# Shaping a minibinder for an Ackermannviridae coil containing protein

The target is a coil containing protein from unclassified Ackermannviridae.

Target sequence: MTVYTDPFAKMVAAKASQLKLNEAEKAEATKRALADIRKENKREAALEMQTTLNSECDEVVLFLKSSPSVILKDRADTDFHIYLCCDKIGRRVRMFCRSTTLFDTEMMNVILKDVIGDDYKTENKGSGQFQISSVEWDYVPELINKLCAEAREWL

Starting binder: GEVMTEEELQELIEYFKGKLDEIVKEKGSITDKDLFHVQNKALEGILESEQEVESTEETSEKYNKMIDESFKALDEYYEELVKENQ

Predicted structure:
Amino acid sequence: MTVYTDPFAKMVAAKASQLKLNEAEKAEATKRALADIRKENKREAALEMQTTLNSECDEVVLFLKSSPSVILKDRADTDFHIYLCCDKIGRRVRMFCRSTTLFDTEMMNVILKDVIGDDYKTENKGSGQFQISSVEWDYVPELINKLCAEAREWL
Amino acid sequence: GEVMTEEELQELIEYFKGKLDEIVKEKGSITDKDLFHVQNKALEGILESEQEVESTEETSEKYNKMIDESFKALDEYYEELVKENQ
Repeated sequence: MTVYTDPFAKMVAAKASQLKLNEAEKAEATKRALADIRKENKREAALEMQTTLNSECDEVVLFLKSSPSVILKDRADTDFHIYLCCDKIGRRVRMFCRSTTLFDTEMMNVILKDVIGDDYKTENKGSGQFQISSVEWDYVPELINKLCAEAREWL
Repeated sequence: GEVMTEEELQELIEYFKGKLDEIVKEKGSITDKDLFHVQNKALEGILESEQEVESTEETSEKYNKMIDESFKALDEYYEELVKENQ
């Protein structure tokens, strides 16, 4: 078999390779644009939640990089902290409660059931971590206030 | 964005172990409050990585596991530091 590369076929292959490269560049630009949009949407959600919490909660609300978080008023050095991860699209919030003191799981579940009913999933991680997987936005301020009030009974 | 890789997670864990080492070097000792604060900083970094990832049950669970892994590793390293510096 004689291997002969048609000059025209080489030109077509080179152009096809260039088009392939351009599509890869477009795909990467699209991926970056989507990530930027997603980050901005989450940042906007975090700022909106920060505003809501500052208005509706009696505790100290910190803004850490791109997320609100909550510590107990007048106890800046306490071992209790709630971190929030906000999602604008679903208007849902994941909450991470951190404390060096073990949580009263029974009372935590009473509070959760009282505020948000059965629409939640929790996990007591031990080592002072209690996690709430998904909380509808509108419940967050009341939930934070009640969790912090309960935490004050333990600290 | 893509979920943090296991290699990236291990780099983060080693970075925060280094923060515990710095505390011992600077203060001569280390306490539970020092560990608590370092773990909080690790959590903040992991959650910041999650900001660029689509929120699904699968990605949320992966991030929960990475948080658990990092906290366990830092707990264990802290216990070694306390034992070595008694």

Every structure and binding outcome here is a computed prediction, not a measurement.

## 1. L47N, E50K, E52D

Binder Leu47 rests against target Phe96, while Glu50 and Glu52 form salt bridges with target Arg94 and Lys39. What if all three change?

Prediction: Predicted binding is far weaker than for the reference, the best design so far, and no reliable pose emerges. Losing hydrophobic contact and placing lysine near Arg94 could both contribute.

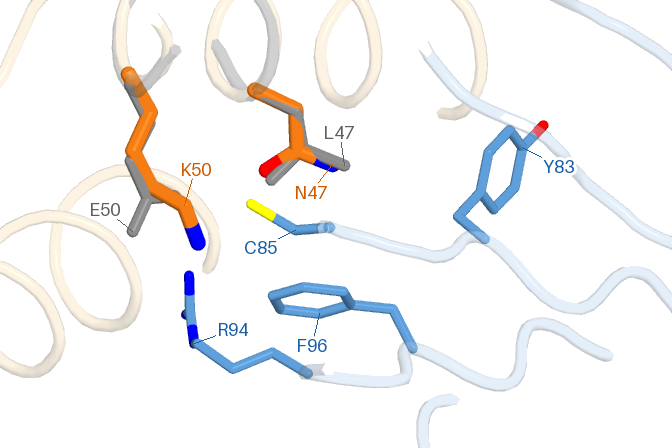
L47N and E50K overlaid on the earlier pose near target Arg94 and Phe96, with old side chains gray, new ones orange and target residues blue. Each close-up shows one of several predicted models, with close polar atoms joined by dashes; a bond that most other predictions lack is treated as absent in the text.

## 2. F36I

Binder Phe36 lies against target Asp79, Arg98, Ser99 and Thr100. How does isoleucine compare?

Prediction: Predicted affinity is about the same, so the reference stays. Ile36 touches only Thr100, but the pose shifts, and new packing between binder Leu43 and target Phe96 may help compensate.

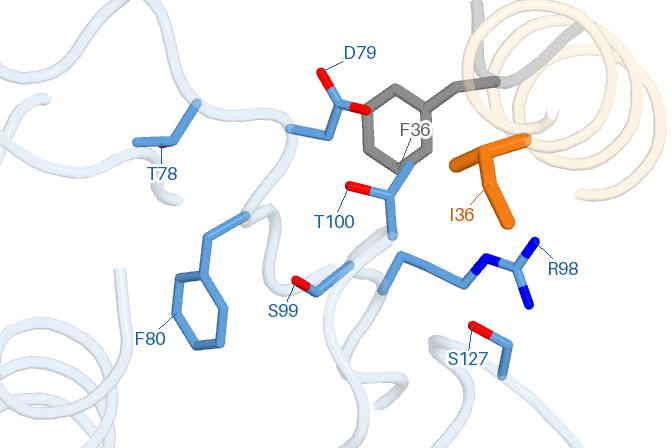
F36I beside target Asp79, Arg98 and Thr100.

## 3. S55K

Ser55, in a binder loop, grazes target Lys42 and Asp87. What does lysine do here?

Prediction: Predicted binding hardly moves, and the mutation is not kept. Lys55 hydrogen-bonds to the backbone of target Cys86, apparently adding little.

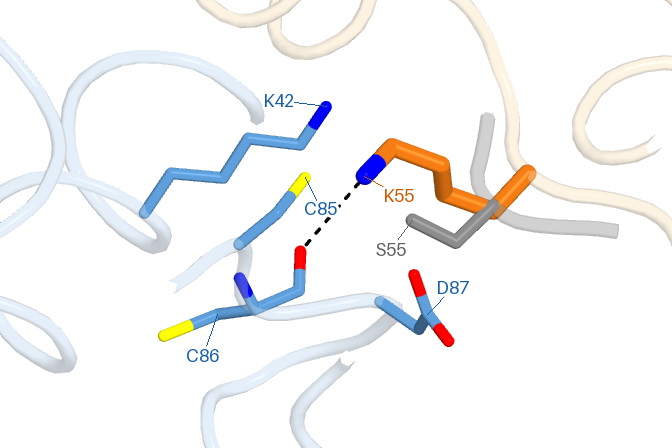
S55K near target Lys42, Cys86 and Asp87.

## 4. E50R, E52T, N64H

Binder Glu50 and Glu52 pair with target Arg94 and Lys39, and Asn64 hydrogen-bonds to target Arg94 and Gln131. What follows from replacing them together?

Prediction: Predicted affinity is much lower, with no dependable pose. Removing acids and adding arginine beside a positive surface probably hurts, though no single mutation can be blamed.

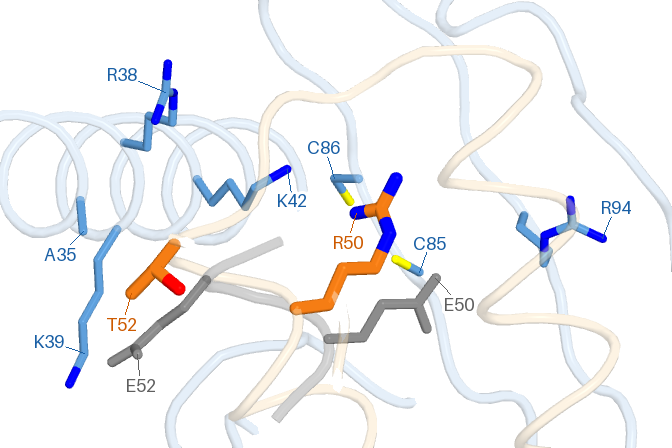
E50R and E52T near target Lys39, Lys42 and Arg94.

## 5. N40V

Asn40, on the binder's second helix, contacts target Tyr83 and hydrogen-bonds to target Arg98. How does valine fare?

Prediction: Predicted binding is far weaker, and the binder cannot be placed with confidence. Valine's side chain cannot hydrogen-bond and its branching suits helices poorly; either might explain the loss.

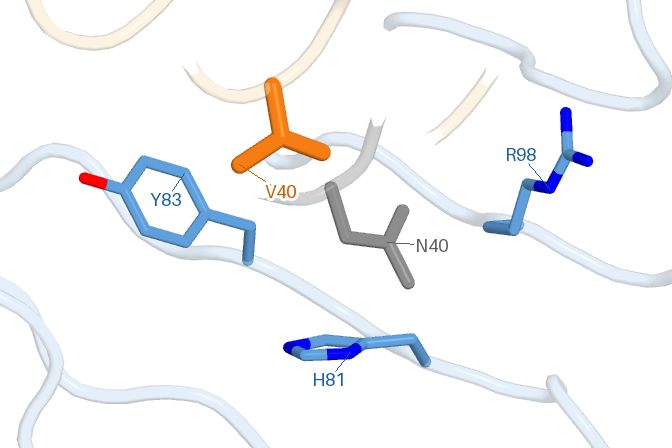
N40V beside target His81, Tyr83 and Arg98.

## 6. F36V

What happens when valine replaces binder Phe36, which covers target Asp79 and Arg98 through Thr100?

Prediction: The mutant roughly matches the reference in predicted affinity and is set aside. Val36 retains only Thr100, and binder Lys33 trades its salt bridge with Asp79 for contact with Thr100. As with isoleucine, the ring seems dispensable.

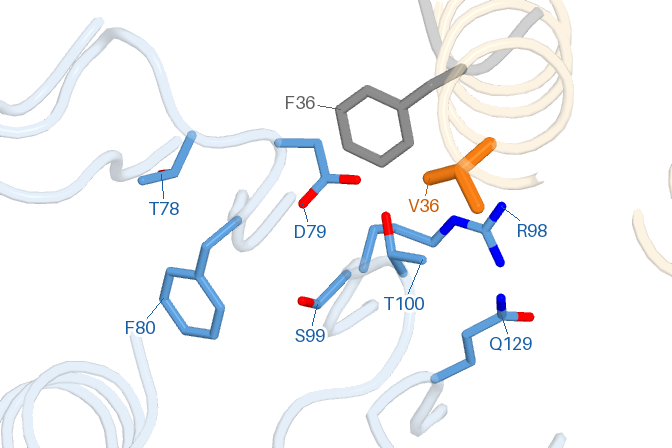
F36V near target Asp79, Arg98 and Thr100.

## 7. V53D

Binder Val53 hydrogen-bonds through its backbone to target Lys42. What does aspartate change in this loop?

Prediction: Predicted binding stays about level, so valine remains. Asp53 contacts target Arg38 and Ile89 and hydrogen-bonds to target Asn41. Losing the salt bridge from binder Glu52 to target Lys39 may cancel these gains.

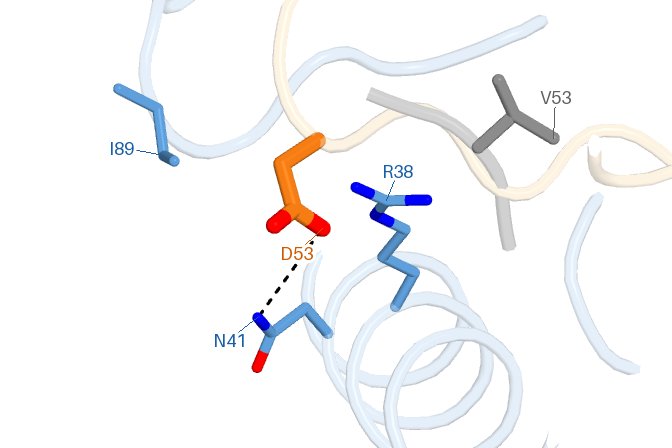
V53D near target Arg38, Asn41 and Ile89, with the old binder overlaid on the new pose.

## 8. F71Y

Phe71, on the binder's third helix, leans on target Arg98 and Gln129. Does adding a hydroxyl matter?

Prediction: There is little change in predicted affinity, and the reference stands. Tyr71 touches the same residues, suggesting that either ring serves.

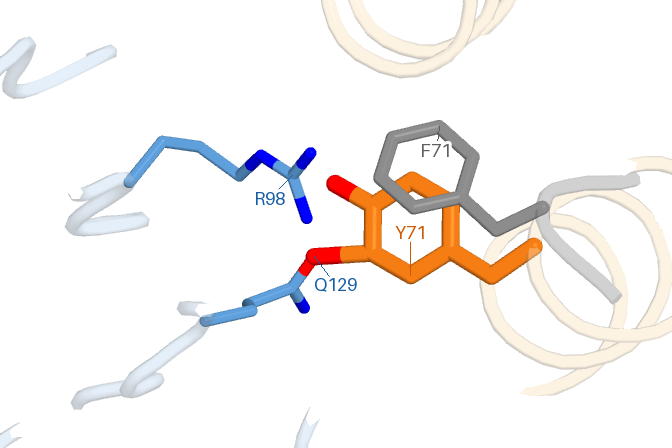
F71Y beside target Arg98 and Gln129.

## 9. S60H

Ser60, also on the binder's third helix, sits against target Arg94. How does histidine compare?

Prediction: Predicted binding is much stronger, and this mutant becomes the reference. His60 still contacts Arg94, while binder Leu47 now reaches target Cys85. The ring may cover arginine's flat charged group better than serine can, although the contacts alone do not explain so large a gain.

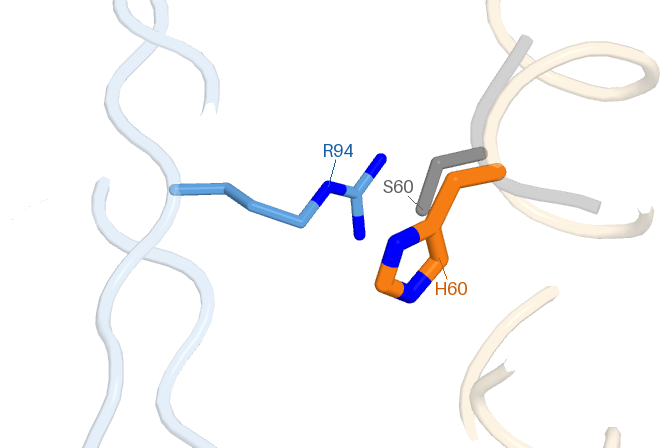
S60H beside target Arg94.

## 10. E44V

In the new reference, binder Glu44 lies against target Leu64 and Tyr83, hydrogen-bonding to the latter. What does valine do here?

Prediction: Predicted affinity is lower. Val44 touches both residues but cannot make the hydrogen bond. A new bond between binder Asn40 and target His81 apparently does not make up for it.

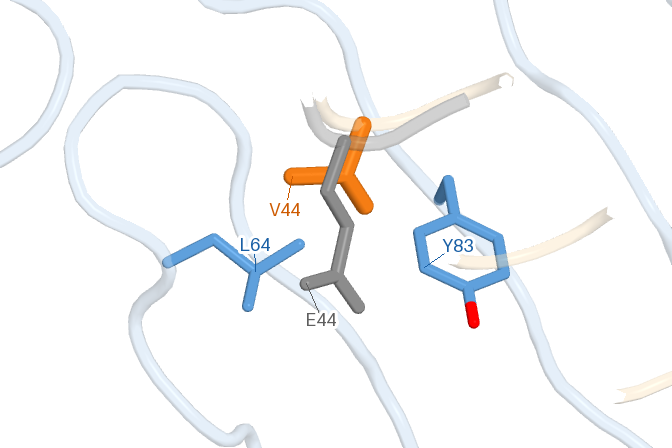
E44V beside target Leu64 and Tyr83.

## 11. K19E, K62I, N64D

Binder Lys19 and Lys62 make no lasting target contact, and Asn64 now only brushes target Arg94, Phe96, Lys125 and Gln131. What comes of changing all three?

Prediction: Predicted binding is stronger, and all three mutations join S60H in the reference. Asp64 forms a salt bridge with Lys125 and a hydrogen bond with Gln131, despite the nearby negative charge of target Glu123. It is the likeliest contributor, though this mutant cannot separate the three.

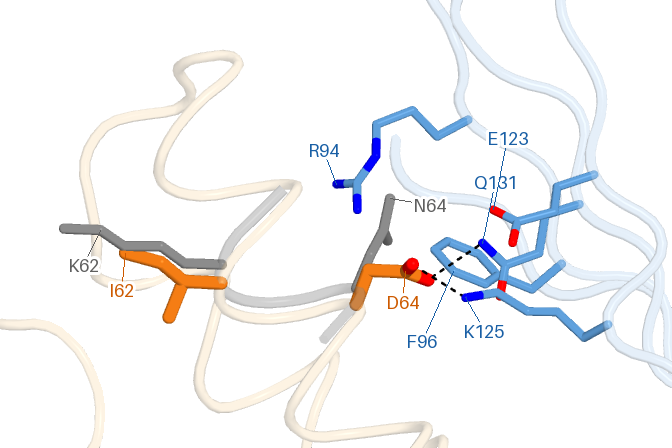
N64D and K62I with target Glu123, Lys125 and Gln131.

## 12. E2W, E52D, H60D

Binder Glu2 and Glu52 form salt bridges with target Lys31 and Lys39, while His60 rests on target Arg94. How does this combination fare?

Prediction: The mutant has lower predicted affinity. Trp2 only skims Lys31, and Asp52 contacts target Ala35 and Lys39 without a salt bridge. Asp60 gains one with Arg94, but losing the ring and both lysine pairings may outweigh it.

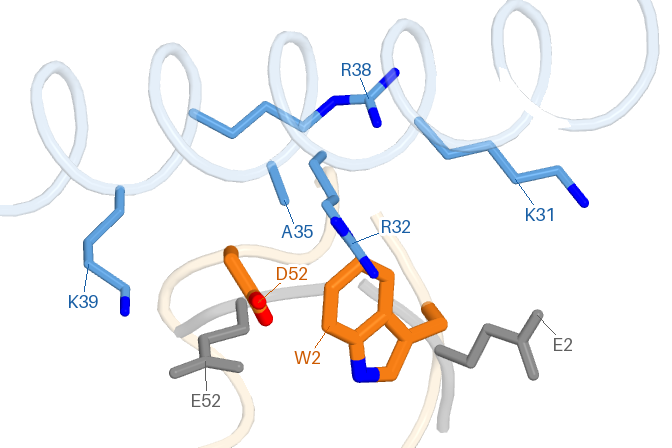
E52D and E2W near target Lys31, Ala35 and Lys39.

## 13. L47F

Binder Leu47 nestles against target Cys85 and Phe96. What happens with an aromatic side chain?

Prediction: Predicted binding is far weaker. Phe47 keeps both contacts and adds target Tyr83, but binder Asn40 and Leu43 stop packing against target Arg98, and binder Lys33 loses its salt bridge to target Asp77. The bulkier ring may unseat the second helix.

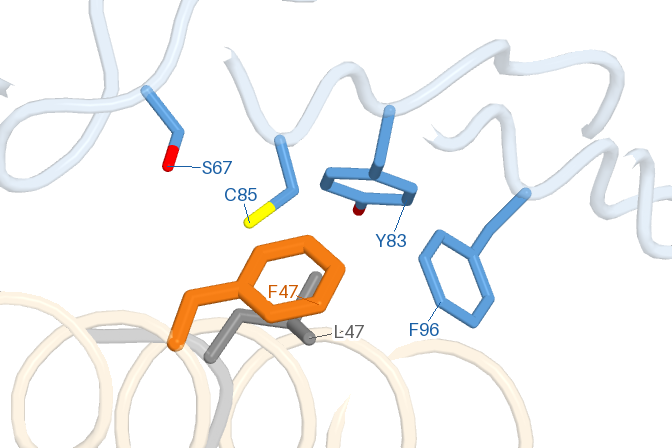
L47F among target Tyr83, Cys85 and Phe96.

## 14. K33Q, F36Q, E48K

Binder Lys33 pairs with target Asp77 and Asp79, Phe36 covers the patch around target Thr100, and Glu48 touches target Lys65. What if they change together?

Prediction: Predicted affinity is much lower, and no trustworthy pose results. Lost salt bridges, a polar residue at position 36 and repulsion from Lys65 are all plausible causes.

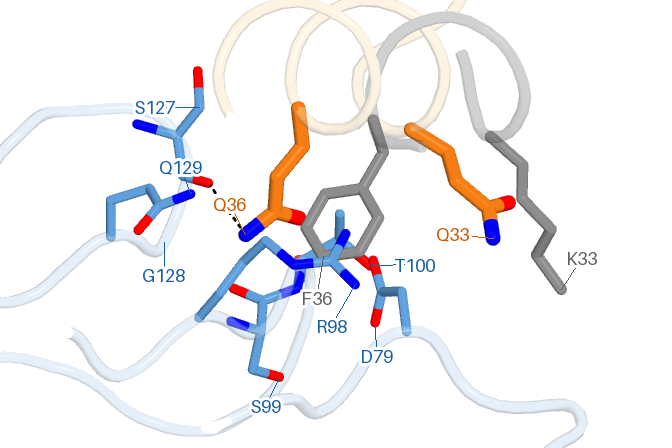
F36Q and K33Q near target Asp79, Arg98 and Thr100.

## 15. E44I

Binder Glu44 contacts target Leu64 and Tyr83 and hydrogen-bonds to the tyrosine. How does isoleucine compare?

Prediction: Weaker binding is predicted. Ile44 keeps the packing without the hydrogen bond, as valine did, suggesting that glutamate's polar tip matters. Both replacements also branch near the backbone, which may strain the helix.

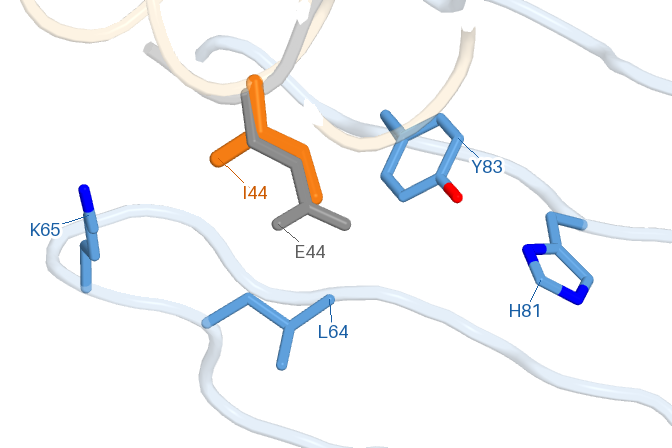
E44I beside target Leu64 and Tyr83.

## 16. Q51V, E54A, D68E

Binder Gln51 meets target Lys42 through packing and a backbone hydrogen bond, Glu54 touches target Arg38, and Asp68 pairs with target Lys125. What do these replacements do?

Prediction: Predicted affinity comes out lower. Val51 contacts target Lys39, Lys42 and Ser66 but loses the backbone bond, and Ala54 scarcely reaches Arg38. Glu68 keeps its bridge to Lys125, while binder Asp64 switches from Lys125 to target Arg94. Any of these shifts could contribute.

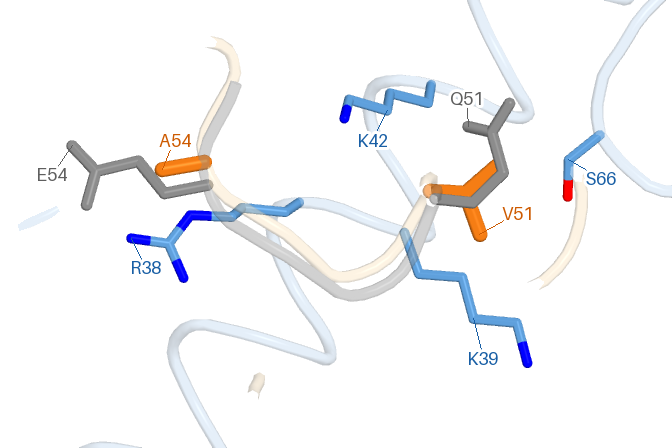
Q51V and E54A near target Arg38, Lys39, Lys42 and Ser66.

## 17. D64N

Binder Asp64 pairs with target Lys125 and hydrogen-bonds to target Gln131. What happens when asparagine returns?

Prediction: Predicted binding is weaker, so aspartate stays. Asn64 makes only glancing contact with target Phe96, Lys125 and Gln131. With binder Glu19 and Ile62 unchanged, this isolates a benefit from Asp64, probably through its charge.

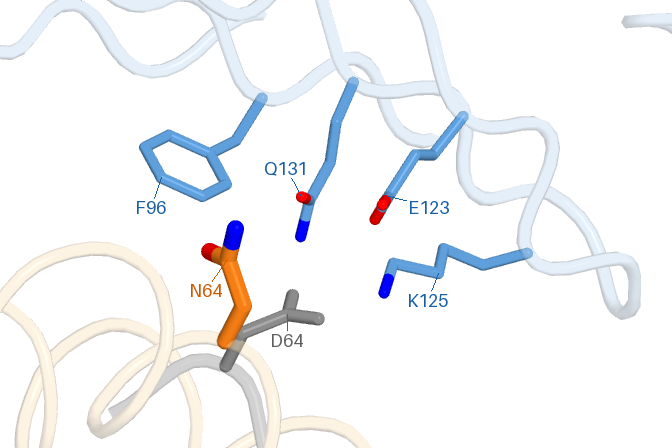
D64N near target Phe96, Glu123, Lys125 and Gln131.

## What this target wants from a binder

The best design is mutant 11, carrying K19E, S60H, K62I and N64D. Its modelled interface is confident, and its predicted binding is far stronger than the starting binder's.

Final binder: GEVMTEEELQELIEYFKGELDEIVKEKGSITDKDLFHVQNKALEGILESEQEVESTEETHEIYDKMIDESFKALDEYYEELVKENQ

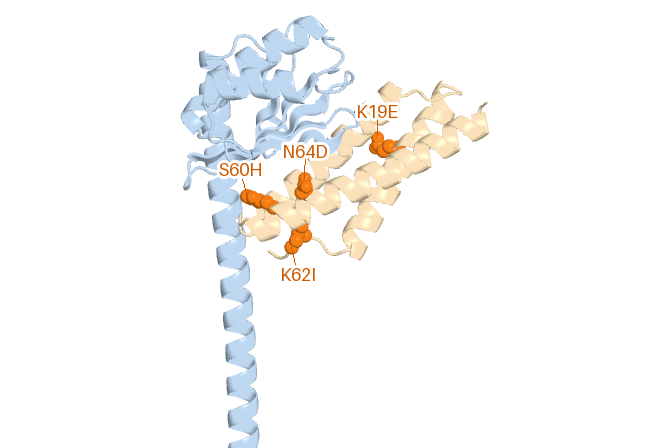
The final complex, with the target pale blue, the binder pale orange and the mutated side chains as orange spheres.

On the binder's third helix, the predictions favor histidine at 60 against target Arg94 and aspartate at 64 beside target Lys125 and Gln131. On the second helix, they favor asparagine at 40 and glutamate at 44, hydrogen-bonding to target Arg98 and Tyr83, plus a leucine-sized hydrophobe at 47 against target Cys85 and Phe96.

They also appear to favor complementary charges, with binder Lys33 facing target aspartates and binder Glu50 and Glu52 facing basic residues, though that evidence comes from combined mutations. Binder position 36 tolerates smaller hydrophobes, 71 accepts tyrosine, and loop positions 53 and 55 have some freedom.

The changes to avoid, according to the predictions, are valine at 40, valine or isoleucine at 44, phenylalanine at 47 and, less certainly, positive charges at 48 or 50.